Biochemist: A phenylalanine on a loop sits at the heart of this site on a predicted lactoylglutathione lyase from Mycobacteriales.

The target is: MARLQHDMIFINLPVSDLAASKRFYAGLGFKENTVFSDEHTASFEVSDAIVVMLLETARFSDFTKRPIVEKNGSREVLNCLSVCSTEDADEFVRRAQEFGGTITRELAAEGPMYGGAFDDPDGHGWELMYFDPEALAQMMPEG

The starting 65-residue minibinder is: SGNVSPEERAKILAKIAQMEEEVPKTVEKIIRENANKSPEVIARKIRRLFAIFAKVLMINLKPLQ

Backbone model:
């Protein structure tokens, strides 16, 4: 079957303190869509096609009857972002820590990759990875 | 949800009206800032703006159901 066309992803996250979450995601460097944000929701562009929607817990509950996971409870999803360099990876983690995130996996080189992980203020998990193009070329079979 | 107070309803409708006023201004900004790009690039950026607006609109309308 042919793959259907999907242009964007909206990642909806329940948050307990919207102001704190806004500071965190703005601190990471994501662009807030202030036109679409208010005291109950906020919209952040991670990139042109990737949007994080922050919803206060009560507003998030409008869309599901299932219990919302508490901080430090169960984990279902880890969202991984690629980064363009090791320097960007270091800076991203520094920002996460400065603005209220928690490191869950220390930055480290793992074969051809460099990456780590952190939680946002509500315990939503993020990963980041860099893959060195030159290291990839060295791993590619010769022709 | 579904039976919000008149005050809450008014706030939701005011927010929707505010977004409806601002979206055309954001479209104009996209066109101006990308005037040297192809029509396809501009159209894609506008489509993505409308997708964000639609998502936020659905979130705001949910309590009124």
């Amino acid at each position: 079957m042919a793959r259907l066309q999907h242009d964007m992803i909206f990642i909806n996250l329940p948050v307990s303190d919207l102001a704190a979450s806004k500071r965190f995601y703005a601190g990471l460097g994501f662009k807030e869509n202030t036109v679409f944000s208010d005291e109950h929701t906020a919209s952040f562009e991670v990139s042109d096609a990737i949007v994080v929607m922050l919803l206060e817990t009560a507003r998030f509950s409008d869309f599901t009857k299932r219990p919302i996971v508490e901080k430090n409870g169960s984990r279902e999803v880890l969202n991984c972002l690629s980064v363009c360099s090791t320097e960007d990876a270091d800076e991203f983690v520094r920002r996460a820590q400065e603005f209220g995130g928690t490191i869950t996996r220390e930055l480290a080189a793992e074969g051809p990759m460099y990456g780590g992980a952190f939680d946002d203020p509500d315990g939503h998990g993020w990963e980041l990875m860099y893959f060195d193009p030159e290291a990839l070329a060295q791993m590619m079979p010769e022709g | 949800s579904g039976n919000v107070s008149p005050e809450e309803r008014a706030k939701i409708l005011a927010k929707i009206a505010q977004m409806e006023e601002e979206v055309p201004k954001t479209v104009e900004k996209i066109i101006r800032e990308n005037a040297n790009k192809s029509p396809e690039v501009i159209a894609r950026k506008i489509r993505r703006l409308f997708a964000i607006f639609a998502k936020v609109l659905m979130i705001n309308l949910k309590p009124l159901q």

How do they meet?

Structural biologist: That phenylalanine, target F36, contacts both binder helices. The second helix also reaches target F10 on a strand and target F63 on a helix. Every structure and effect on binding here comes from computation, not experiment.

Biochemist: What does M58Y do to the starting design?

Structural biologist: It is predicted to be tolerated. On the second helix, methionine only grazes target F63, whereas tyrosine rests against it. The added contact brings no clear benefit, so the start remains the current lead.

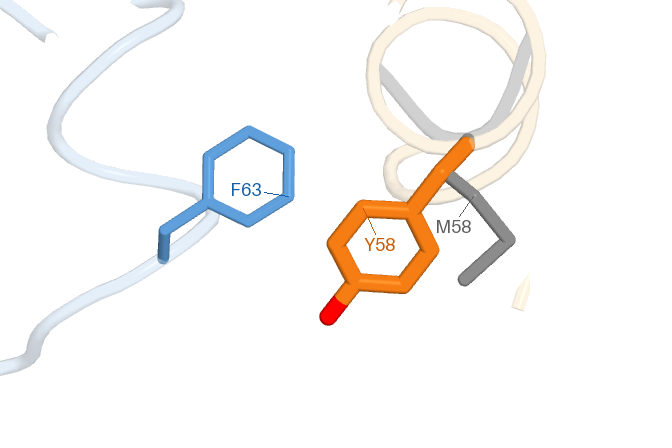
M58Y beside target F63, with the old side chain gray, the new one orange and target residues blue. Dashes in these pictures mark polar contacts in a single prediction; the text follows the consensus of the predictions, so the two can differ.

Biochemist: And S1V+V41E+I52L?

Structural biologist: Predicted affinity holds steady. Binder V1 and E41 make no lasting target contact. On the second helix, L52 keeps target F10 and F36 but trades target M8, E45 and V51 for N33. Retaining the aromatic partners may suffice. The current lead stays.

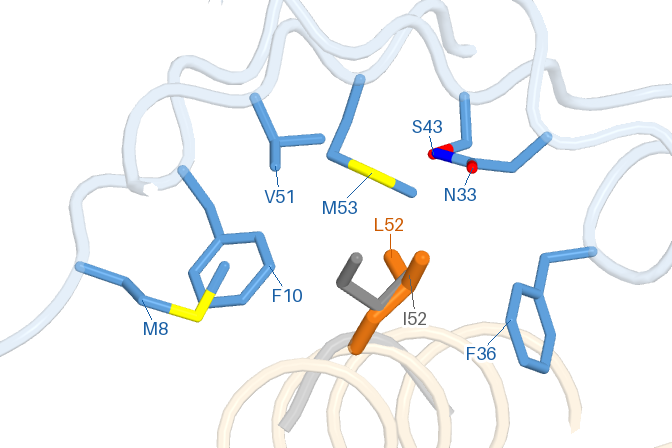
I52L among target M8, F10, N33, F36 and V51.

Biochemist: What about A14E+K25E+K55N?

Structural biologist: Predicted affinity falls sharply. Binder K55 originally lies against target F10, while A14 and K25, on the first helix, have no steady partners. Losing lysine's long carbon chain could matter, but this design cannot be placed reliably on the target, so the cause stays uncertain.

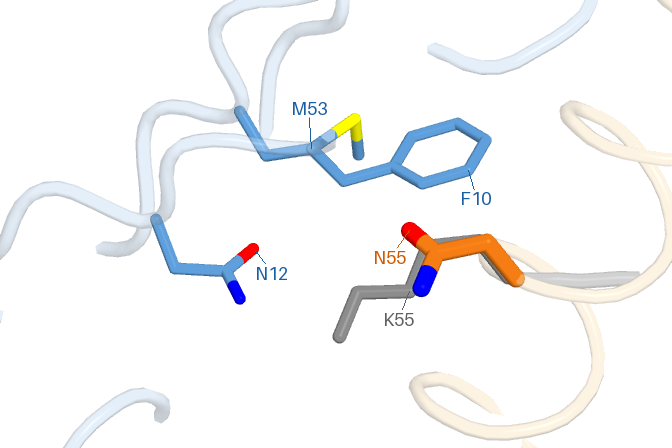
K55N with target F10, N12 and M53.

Biochemist: How does K62F fare?

Structural biologist: It is predicted to be damaging. Both side chains, late in the second helix, touch target D62 and F63, but a ring may suit the acidic neighbor less than lysine does. Elsewhere, binder K15 exchanges hydrogen bonds to the target backbone for a salt bridge with target D38.

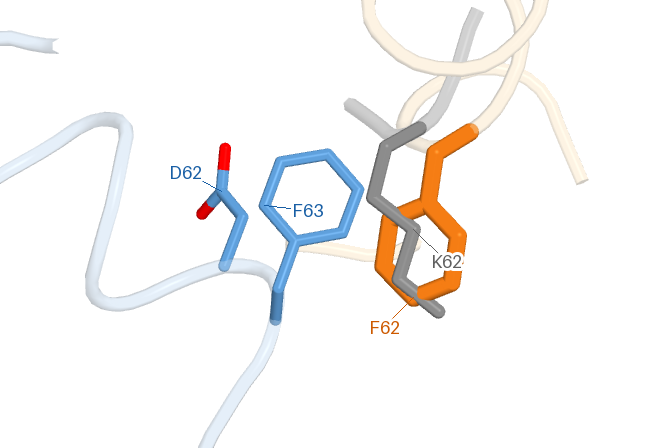
K62F beside target D62 and F63.

Biochemist: What happens with L49E?

Structural biologist: Predicted affinity falls. This second-helix leucine covers target F36, whereas glutamate brings negative charge near target E45, probably causing repulsion. Salt bridges from binder K45 to target D48 and binder R48 to target D7 also disappear.

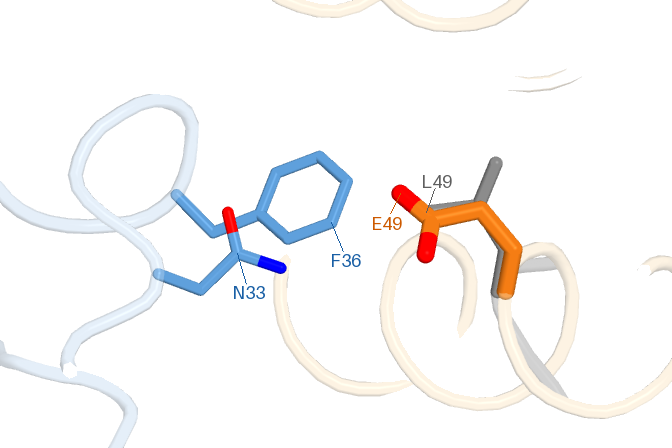
L49E near target N33 and F36.

Biochemist: And I59W?

Structural biologist: That substitution is predicted to be damaging. Binder I59, on the second helix, nestles against target L55, R59 and F63. Tryptophan reaches further, to target N12 and M53, but binder K62 and P63 lose contact with target D62 and R59, respectively. Its bulk may displace the helix end.

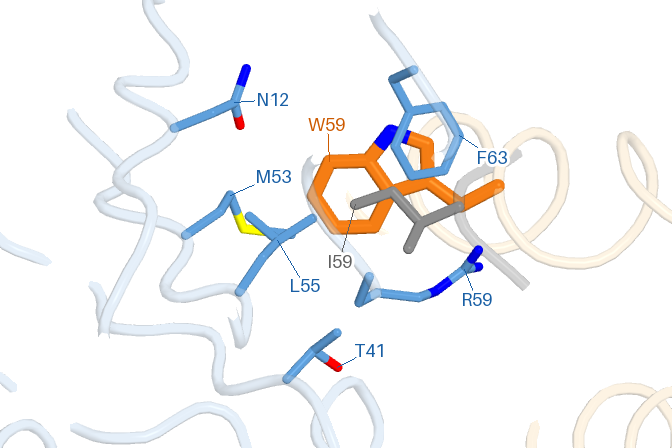
I59W among target N12, M53, L55, R59 and F63.

Biochemist: What does K62S do?

Structural biologist: It is predicted to be tolerated, leaving the current lead in place. Serine still touches target D62 and F63 and adds a hydrogen bond to that aspartate. A polar group apparently serves here without a positive charge.

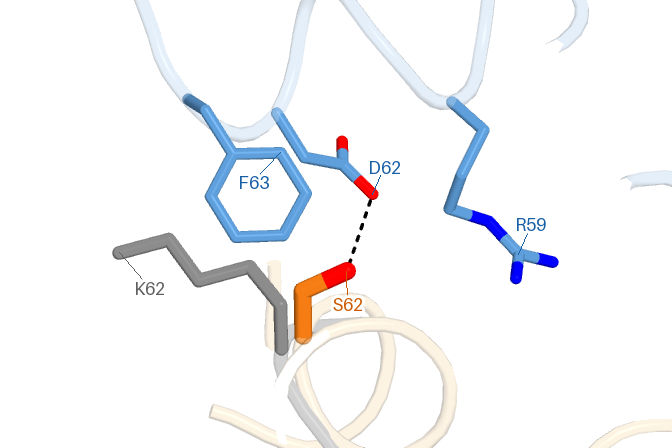
K62S with target R59, D62 and F63.

Biochemist: How about R48N+I59F+P63N?

Structural biologist: Predicted affinity falls. Along the second helix, N48 gives up arginine's salt bridge to target D7 and bonds to the backbone of target D48. Binder F59 reaches target M53, while N63 only brushes target R59, where proline sat snugly. Any of these could contribute.

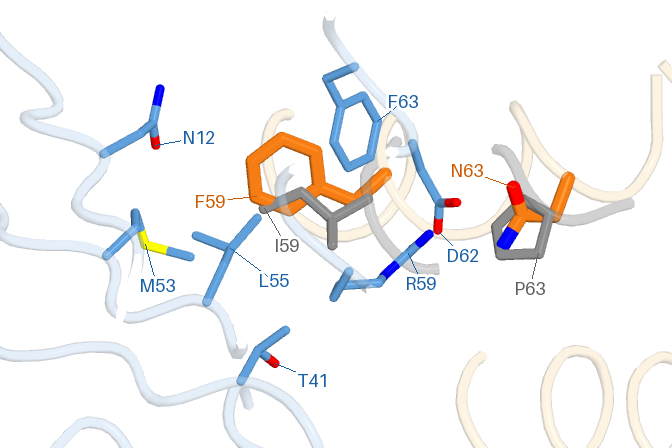
I59F+P63N near target M53, L55, R59, D62 and F63.

Biochemist: And R48F+L49V+K55I?

Structural biologist: Predicted affinity is essentially unchanged, so none is kept. Binder V49 and I55 preserve contact with target F36 and F10, respectively. Binder F48 spreads over target M8, A49 and V51, while binder R44 takes over the salt bridge to target D7, which may compensate for the missing arginine.

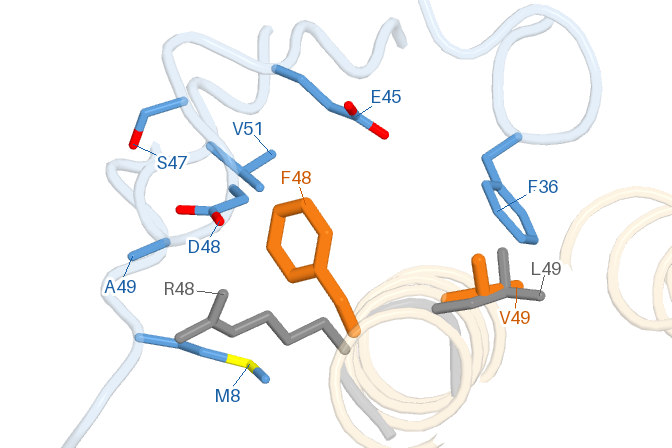
R48F+L49V among target M8, F36, E45, D48, A49 and V51.

Biochemist: What about E22Y?

Structural biologist: It is predicted to be advantageous, and this design becomes the current lead. On the first helix, glutamate touches only target V35, whereas tyrosine covers target F36 too. An aromatic ring plausibly suits this hydrophobic stretch of loop better than a carboxylate. Binder K11 also gains a salt bridge to target E39, although binder K45 loses its bridge to target D48.

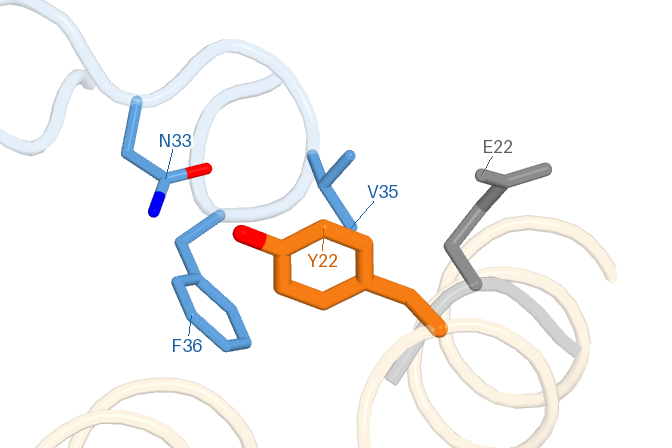
E22Y beside target N33, V35 and F36.

Biochemist: What does L49I do on that background?

Structural biologist: It is predicted to be tolerated, but is not carried forward. Both isomers offer hydrophobic contact to target F36. A hydrogen bond appears between binder Y22 and target N33, without evident net benefit.

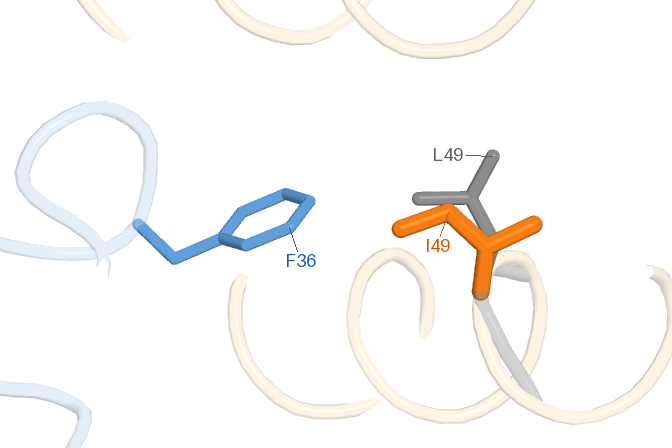
L49I beside target F36.

Biochemist: And S1G+Q18E+N60L?

Structural biologist: Predicted affinity rises, and all three join E22Y in the current lead. At the binder's tip, G1 loses serine's hydrogen bond to target D62. First-helix E18 touches target V35 as glutamine did, and second-helix L60 skims target D38 as asparagine did. These contacts do not explain the gain.

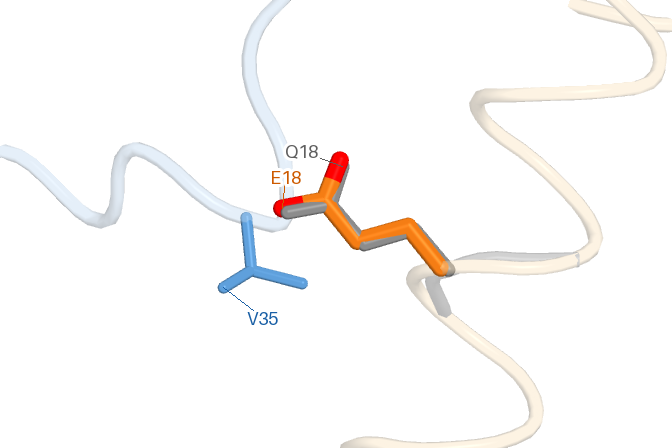
Q18E beside target V35.

Biochemist: How does Y22F+K45H+L60Q compare?

Structural biologist: The combination is predicted to be damaging. Binder F22 still covers target V35 and F36 but lacks the hydroxyl that bonds to target N33 in the current lead. Binder position 45 stays marginal, and Q60 gains a hydrogen bond to the backbone of target F36. The missing hydroxyl is a plausible cause, though no design isolates it.

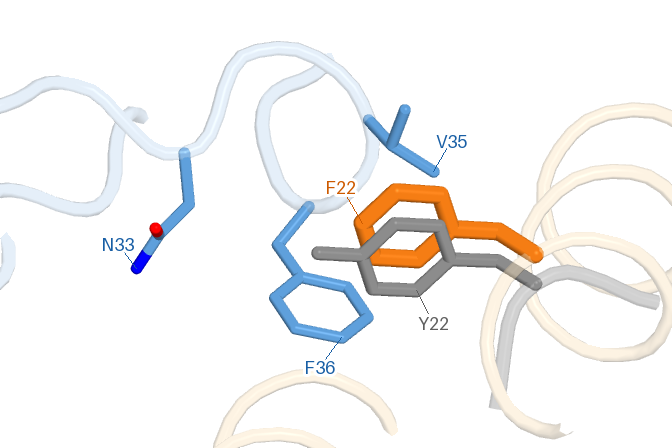
Y22F with target N33, V35 and F36.

Biochemist: What happens with E8L+I52K+K62D?

Structural biologist: Predicted affinity falls steeply. First-helix L8 loses glutamate's salt bridge to target R59. Binder K52 pairs with target E45, but puts charge among hydrophobic target M8, F10 and F36. The new aspartate loses lysine's contacts with target D62 and F63, perhaps through repulsion. Each change could be costly.

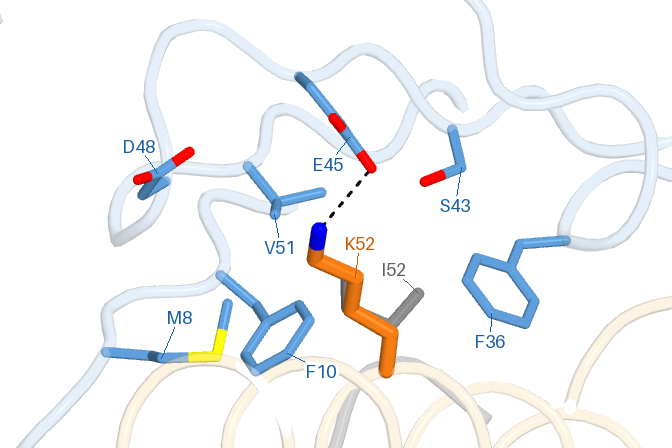
I52K among target M8, F10, F36, E45 and V51.

Biochemist: And I59F alone?

Structural biologist: It is predicted to be damaging. The ring keeps target L55 and F63 but exchanges target R59 for M53. Binder V23 loses target F36, and binder K55 loses its hydrogen bond to target N12, suggesting that extra bulk shifts the wider interface.

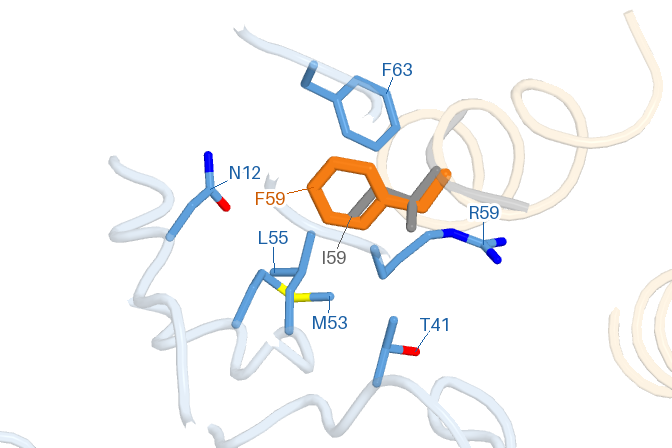
I59F among target N12, M53, L55, R59 and F63.

Biochemist: What about K11H+R48I+I59Y?

Structural biologist: This design is predicted to be severely damaging. Binder H11 and I48 forfeit salt bridges to target E39 and D7, respectively. Binder Y59 hydrogen-bonds to target N12, while binder K55 loses that partner. Lost charge pairing and a bulky ring may both contribute.

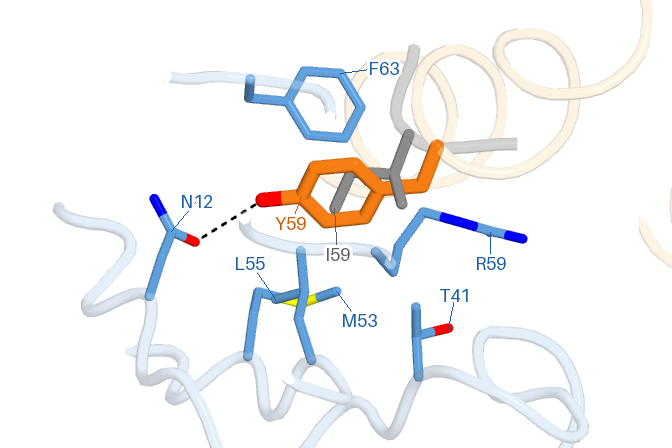
I59Y near target N12, M53, L55, R59 and F63.

Biochemist: And R48Y?

Structural biologist: Predicted affinity stays level, and the current lead stands. Tyrosine loses the salt bridge but still lies against target D7, M8 and D48, and adds target A49. Broad packing may make up for the charge.

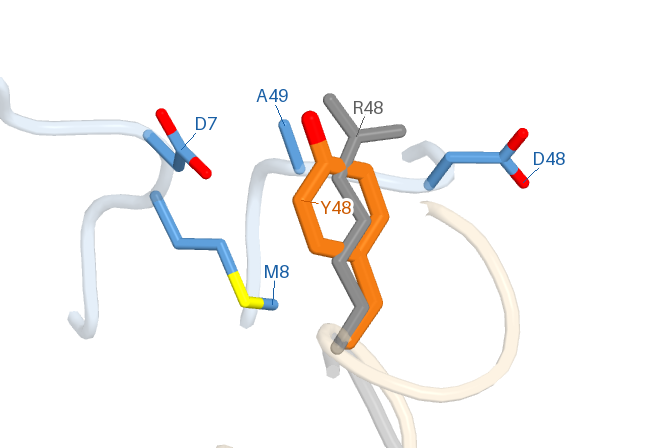
R48Y with target D7, M8, D48 and A49.

Biochemist: Which design comes out best overall?

Structural biologist: The one carrying S1G+Q18E+E22Y+N60L, with a confidently modelled interface and predicted affinity far above the start.

Its sequence is: GGNVSPEERAKILAKIAEMEEYVPKTVEKIIRENANKSPEVIARKIRRLFAIFAKVLMILLKPLQ

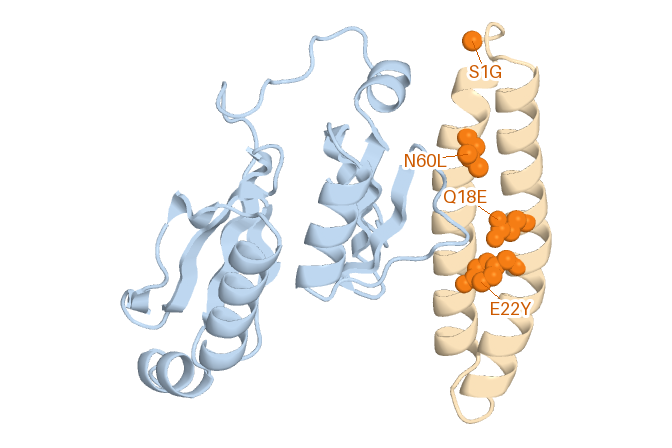
The whole final complex, with the target pale blue, the binder pale orange and side chains differing from the start as orange spheres.

Biochemist: So what does this target want from a binder?

Structural biologist: The predictions favor a hydrophobic enclosure for target F36, built from binder M19, V23, L49, I52, F53 and V56. Tyrosine at binder position 22 extends that cover and can bond to target N33. It is the only substitution predicted to be advantageous alone, since G1, E18 and L60 share their credit. Binder positions 49 and 52 accept similar aliphatic side chains, whereas designs placing charge there fare worse.

Against the target's helix, the predictions favor isoleucine over aromatic rings at binder position 59, and lysine or serine over phenylalanine, and possibly aspartate, at 62. Binder position 55 seems to need enough hydrocarbon to cover target F10, and position 48 takes arginine or a broad aromatic side chain. Around this core, they favor keeping the salt bridges from binder E8 to target R59 and binder K11 to target E39, though neither is tested alone. Above all, they argue against charge in the hydrophobic center and extra bulk at binder position 59, even when either creates new contacts.